Biochemist: The target is an alkyl sulfatase dimerisation domain-containing protein from Mitsuaria sp. 7.

Target sequence: MLGDDVAAAEQALLSINPDEANDTRGFSWNTYVLTTVALFRKDRAAFDAQCEAHQRATEADAENAMNLKVLAGLAECFGKPYREAYGRCRPND

Starting minibinder: NKSPAELAKERRLIEANKKFIKARIRLIGDDPEVEKRIDELAESAKSLKEFQIEGPKILDDFARSQ

Backbone model:
């Protein structure tokens, strides 16, 4: 369980694109990844900061909305297994 | 036209995104057919952004069906 979360966080971080503003414009993969990594690391402060950044990205570009809904579920069930938090905890789905 | 370096970066990032989705599939329910769909999308996607939009849709459909 914890080892699987560590491995998933490592894979997530490899997907960060430092050039994302140039490559995909307003679509924010990086804040989604960093929020997810914070969940895997059980780092609530980092999670909240990155989730707020993703919320701002969604306000600027609606293409971010699906991932924001995922993050809302993760926030609601912070500390639950990822399987539960990802698919089963979304407010007002 | 993308330069060879831009194409290589894009392929590297698609591969990393694919592995991240697969890691999450395994945490949710470990379904080889869903992993195969992700592999197929990684091969067919025309851009990093296409993969980043369409890949999570496949993951979300899988997660919600569990």
């Amino acid at each position: 369980m914890l080892g699987d979360d560590v491995a998933a966080a490592e894979q997530a971080l490899l997907s960060i694109n430092p050039d994302e503003a140039n490559d995909t414009r307003g679509f924010s993969w990086n804040t989604y990844v960093l929020t997810t990594v914070a969940l895997f690391r059980k780092d609530r402060a980092a999670f909240d900061a990155q989730c707020e950044a993703h919320q701002r990205a969604t306000e600027a570009d609606a293409e971010n909305a699906m991932n924001l809904k995922v993050l809302a579920g993760l926030a609601e069930c912070f500390g639950k297994p990822y399987r539960e938090a990802y698919g089963r905890c979304r407010p007002n789905d | 036209n993308k330069s060879p370096a831009e194409l290589a970066k894009e392929r590297r990032l698609i591969e990393a995104n694919k592995k991240f989705i697969k890691a999450r599939i395994r945490l949710i329910g470990d379904d080889p057919e869903v992993e195969k769909r992700i592999d197929e999308l990684a091969e067919s996607a025309k851009s990093l952004k296409e993969f980043q939009i369409e890949g999570p849709k496949i993951l979300d459909d899988f997660a919600r069906s569990q």

Structural biologist: Every structure and every effect on binding here is a computational prediction, not a measurement.

Biochemist: The first candidate is p.Pro56Met, in binder helix 3, where proline rests against target Trp29. What happens?

Structural biologist: Predicted binding is unchanged, so the starting design remains our reference, the best so far and the base for each new candidate. Methionine keeps Trp29 and also reaches target Tyr32, without evident benefit.

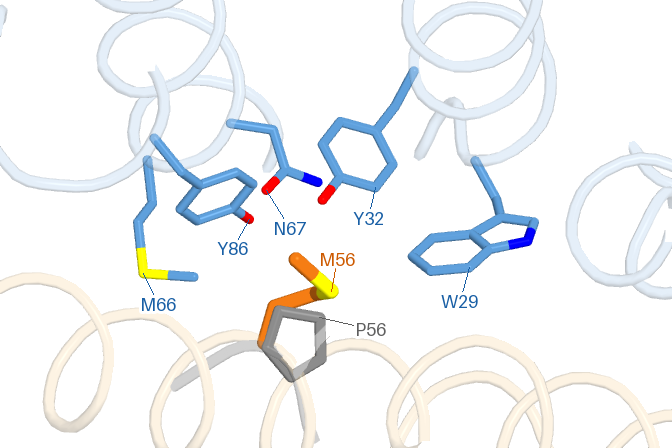
The p.Pro56Met site near target Trp29 and Tyr32, with the old side chain gray, the new one orange and target residues blue. These views use one predicted model apiece and draw its polar contacts as dashes; the discussion ignores those that don't recur across predictions.

Biochemist: What about p.Ser65Lys? This helix 3 serine has no lasting contact with the target.

Structural biologist: It leaves predicted binding unchanged and is not kept. Lysine finds no partner either, probably because the position lies outside the interface.

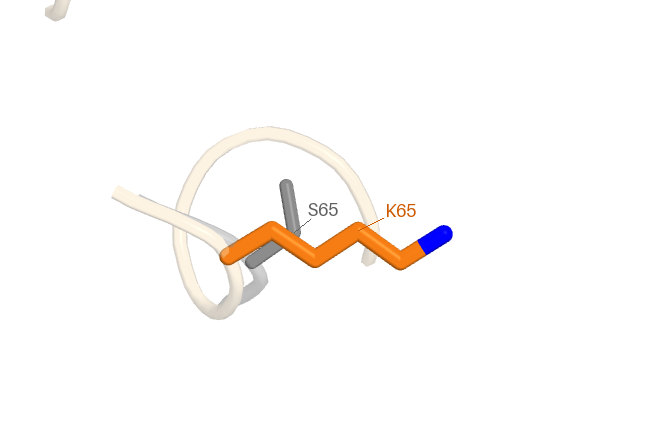
The p.Ser65Lys site, with no target residue near enough to show.

Biochemist: Next, p.Phe20Gln with p.Leu59Lys. Phe20 in helix 1 touches target Gln11, Ala12, Trp29 and Thr36, while Leu59 in helix 3 meets target Tyr86.

Structural biologist: Predicted binding is unchanged, and the reference stands. Gln20 loses Thr36, while Lys59 keeps Tyr86 and hydrogen-bonds to target Tyr82. Binder Arg24 shifts its hydrogen bond from target Tyr32 to Thr36. Gains and losses may cancel.

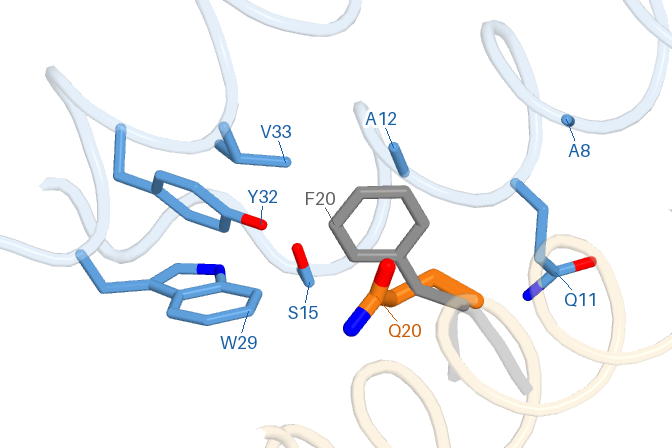
The p.Phe20Gln mutation among target Gln11, Ala12 and Trp29.

Biochemist: And p.Asn17Gln? In helix 1, the asparagine lies against target Trp29 and hydrogen-bonds to it.

Structural biologist: With predicted binding unchanged, asparagine stays. The longer glutamine still touches Trp29 but bonds to the backbone of target Ser15 instead, apparently an even trade.

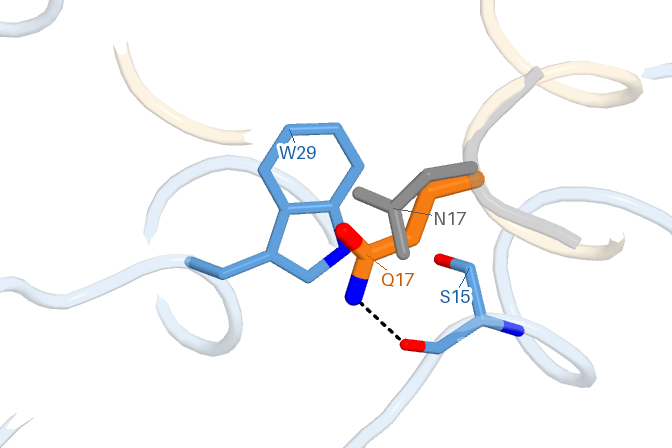
The p.Asn17Gln mutation beside target Ser15 and Trp29.

Biochemist: Asp60 in helix 3 touches target Met66 and forms a salt bridge with target Arg90. What does p.Asp60Pro do?

Structural biologist: Predicted binding is reduced, so aspartate stays. Proline loses both contacts and only grazes target Tyr86. The missing salt bridge is a likely cause, and proline, lacking a backbone amide hydrogen, may also disturb the helix.

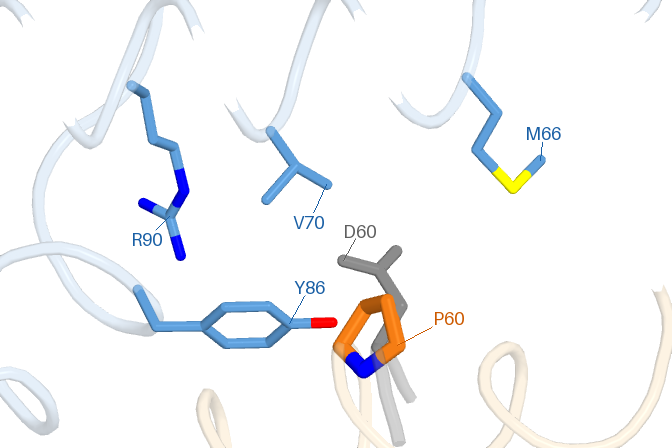
The p.Asp60Pro mutation with target Met66, Tyr86 and Arg90.

Biochemist: How about p.Arg12Gln, in helix 1, where arginine just brushes target Leu14?

Structural biologist: Predicted binding is unchanged, as is the reference. Glutamine makes no persistent contact, suggesting that the original one contributes little.

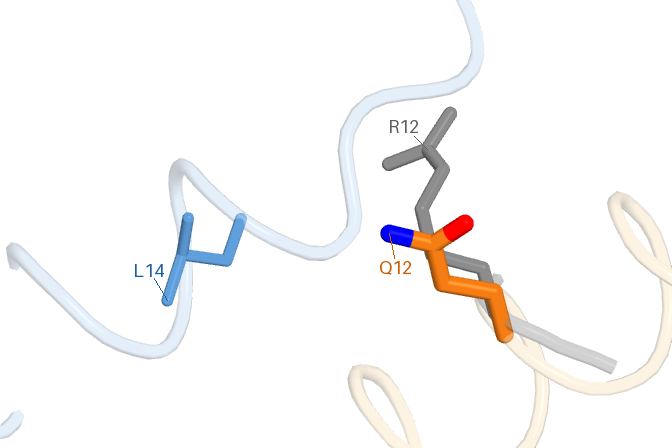
The p.Arg12Gln mutation near target Leu14.

Biochemist: Then p.Arg24Glu reverses a charge in helix 1. The arginine hydrogen-bonds to target Tyr32 and leans on target Tyr82.

Structural biologist: Predicted binding is improved, and this becomes the reference. Glu24 hydrogen-bonds to both tyrosines and still lies against Tyr82. A shorter side chain that accepts hydrogen bonds plausibly suits their hydroxyls better. Binder Phe20, Ile21 and Leu48 also gain contacts with target Val33, Trp29 and Thr24, respectively.

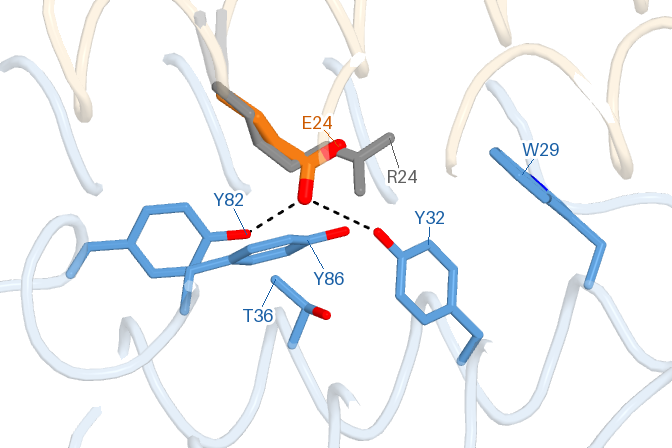
The p.Arg24Glu mutation with target Tyr32 and Tyr82.

Biochemist: Now p.Ile53Phe with p.Leu59Phe, both in helix 3. Ile53 sits against target Phe27, and Leu59 against target Tyr86.

Structural biologist: Here predicted binding is greatly reduced, and both are discarded. The rings keep those partners, with Phe53 adding target Glu63 and Phe59 adding target Tyr82. However, binder Glu24 loses its bond to target Tyr32, and binder Ile28 loses target Tyr86. Extra bulk may displace neighbours, though neither mutation can be blamed individually.

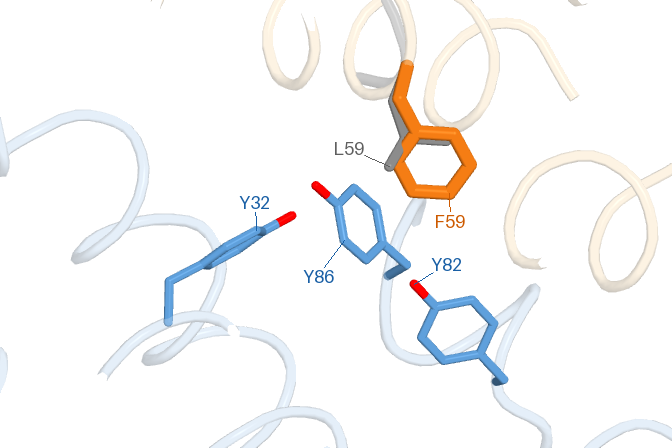
The p.Leu59Phe mutation among target Tyr32, Tyr82 and Tyr86.

Biochemist: What of p.Lys19Ala? This helix 1 lysine rests on target Gln11.

Structural biologist: Predicted binding is unchanged, and lysine stays. Alanine still touches Gln11, so the long, charged side chain seems dispensable.

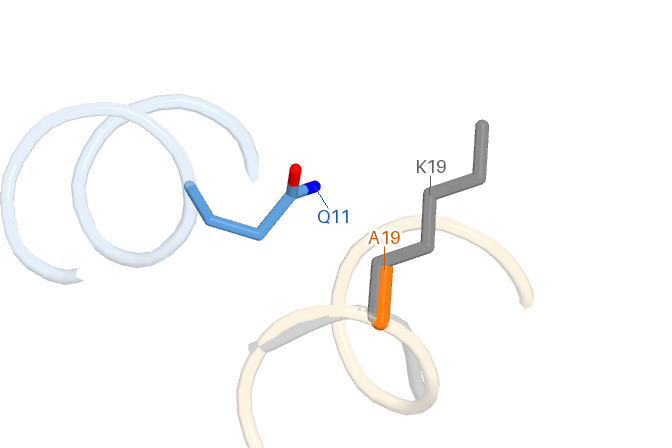
The p.Lys19Ala mutation beside target Gln11.

Biochemist: Back at binder Asn17, with its packing and hydrogen bond to target Trp29, how does p.Asn17Ser fare?

Structural biologist: It gives improved predicted binding, so Ser17 joins Glu24 in the reference. Serine touches Trp29 without the hydrogen bond, and the backbone bond from binder Ile28 to target Arg83 also disappears. These contacts don't explain the gain, although a smaller residue may fit more easily beside the ring.

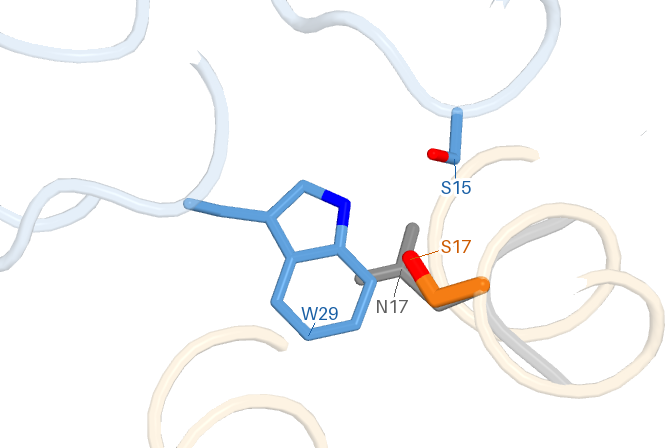
The p.Asn17Ser mutation near target Ser15 and Trp29.

Biochemist: Consider p.Leu48Glu with p.Arg64Lys, in helix 3. Leu48 touches target Thr24, while Arg64 pairs with target Asp93 close to the similarly positive target Arg90.

Structural biologist: Predicted binding is unchanged, and neither is adopted. Glu48 only skims target Asn17, while Lys64 preserves both the salt bridge and the nearby like charge. Binder Lys49 trades target Glu63 for target Glu20 and Asp23, perhaps offsetting the lost packing.

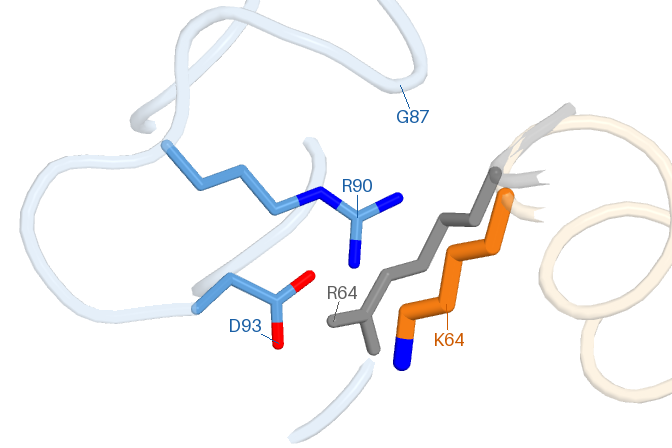
The p.Arg64Lys mutation with target Arg90 and Asp93.

Biochemist: And p.Ile53Lys, where the isoleucine contacts target Phe27?

Structural biologist: The reference holds, since predicted binding is unchanged. Lysine keeps Phe27, presumably through its hydrocarbon stretch, and forms a salt bridge with target Glu63. Losses elsewhere may balance that, including the bridge from binder Lys9 to target Asp23.

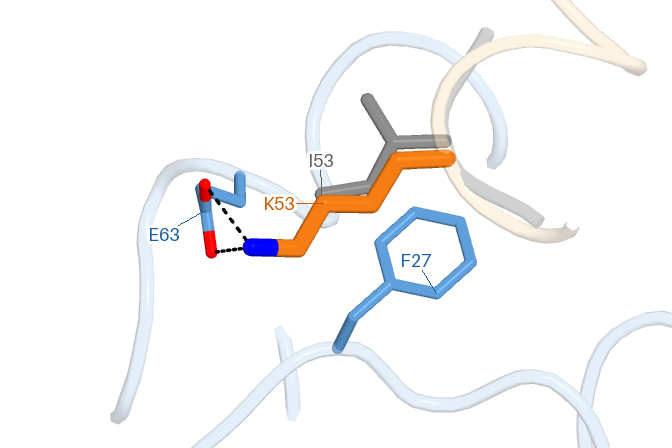
The p.Ile53Lys mutation beside target Phe27 and Glu63.

Biochemist: Another candidate combines p.Phe20Glu and p.Leu48Ser. Phe20 now contacts target Gln11, Ala12, Trp29, Tyr32, Val33 and Thr36, and Leu48 touches target Thr24.

Structural biologist: Predicted binding is reduced, so the pair is dropped. Binder Glu20 retains only Ala12, Ser48 has no stable partner, and binder Glu24 loses its bond to target Tyr82. A charge in this largely nonpolar pocket is the likelier cause, since an earlier pair tolerates losing Leu48, but the effects aren't separated.

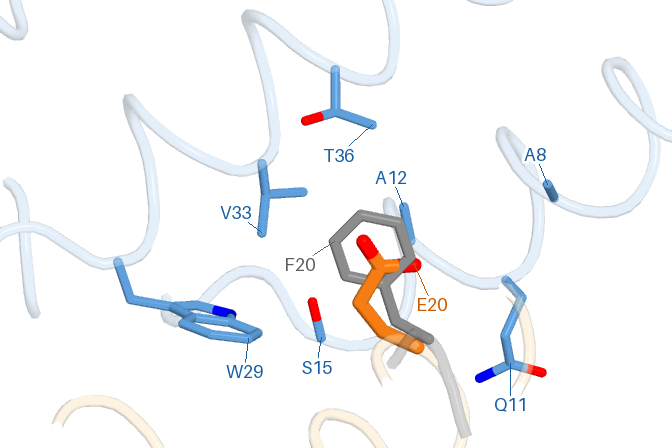
The p.Phe20Glu mutation among target Ala12, Trp29, Val33 and Thr36.

Biochemist: What does p.Lys19Ala do now that the reference carries Ser17? Lys19 still touches target Gln11.

Structural biologist: Again predicted binding is unchanged, and the mutation is left out. Alanine keeps that contact, which apparently needs little side chain.

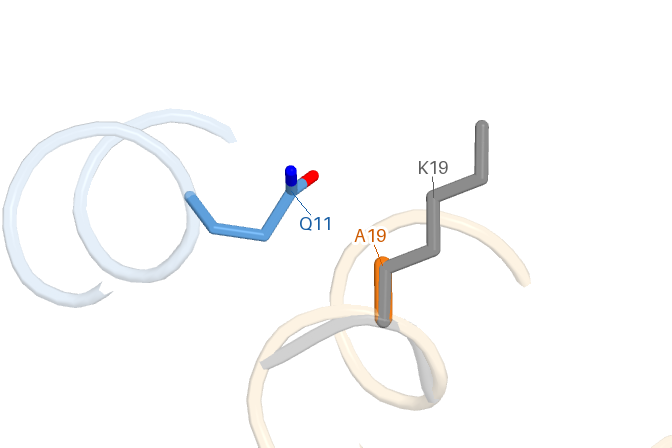
The p.Lys19Ala site with target Gln11.

Biochemist: Next is p.Phe20Tyr with p.Pro56Met. Phe20 occupies the pocket around target Trp29, Val33 and Thr36, and Pro56 also touches Trp29.

Structural biologist: Predicted binding is improved, and both enter the reference. Tyr20 keeps most of the ring's contacts, reaches target Ala8 and Phe40, and hydrogen-bonds to Thr36. Met56 touches target Trp29 and Tyr32. Tyrosine plausibly suits a nonpolar pocket with a polar spot. Methionine alone makes no difference in the starting design, which points toward Tyr20, but the two may cooperate.

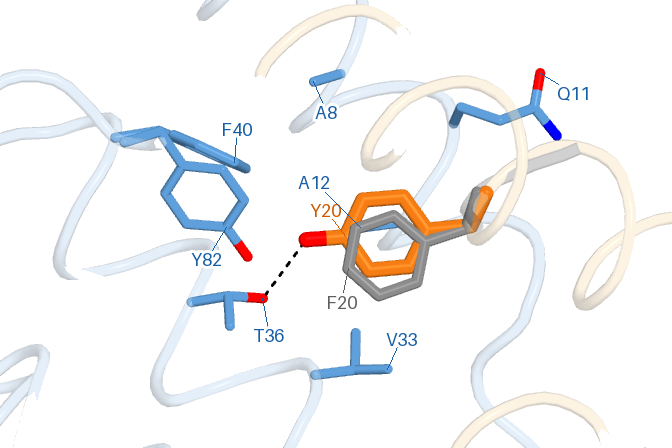
The p.Phe20Tyr mutation with target Ala8, Val33, Thr36 and Phe40.

Biochemist: And p.Glu24Gln? The glutamate lies against target Tyr32 and Tyr82 and hydrogen-bonds to both.

Structural biologist: That leaves predicted binding unchanged, so Glu24 stays. Glutamine loses the packing against Tyr32 but keeps both hydrogen bonds. The advantage over arginine therefore probably reflects size and hydrogen bonding, with no need for negative charge.

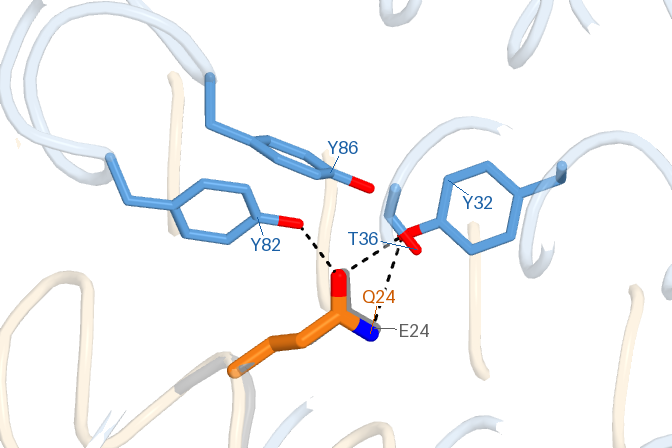
The p.Glu24Gln mutation beside target Tyr32 and Tyr82.

Biochemist: Which design is best overall?

Structural biologist: The one carrying p.Asn17Ser, p.Phe20Tyr, p.Arg24Glu and p.Pro56Met, whose predicted binding is greatly improved over the start, with a confidently modelled interface.

Final sequence: NKSPAELAKERRLIEASKKYIKAEIRLIGDDPEVEKRIDELAESAKSLKEFQIEGMKILDDFARSQ

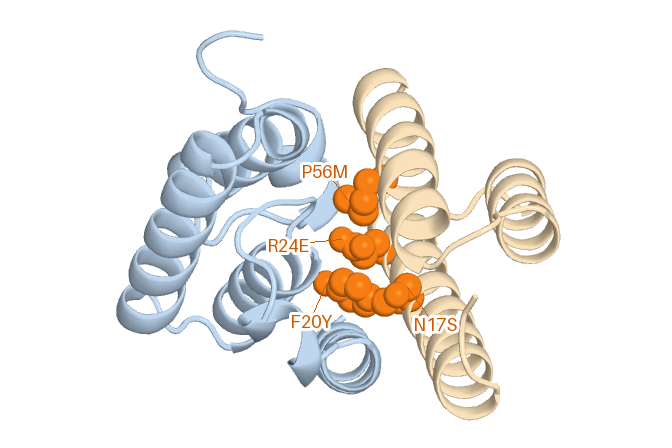
The whole final complex, with the target pale blue, the binder pale orange and side chains that differ from the start as orange spheres.

Biochemist: So what does this target want from a binder?

Structural biologist: The predictions favor helices 1 and 3 covering its aromatic residues, with well-placed hydrogen bonds. On helix 1, they favor a small serine at 17 beside target Trp29, tyrosine at 20 reaching target Thr36, and glutamate or glutamine at 24 bridging target Tyr32 and Tyr82. Binder Leu27 and Ile28 add nonpolar packing around Tyr82, though no candidate varies them.

On helix 3, the favored design has Ile53 on target Phe27, Met56 on target Trp29 and Tyr32, Leu59 on target Tyr86, and Asp60 paired with target Arg90. Binder positions 12, 19 and 65 appear tolerant. The predictions argue against proline at 60, phenylalanines at 53 and 59 together, and glutamate at 20 combined with serine at 48. Added contacts often bring no predicted gain, so judge each side chain also by what its neighbours lose.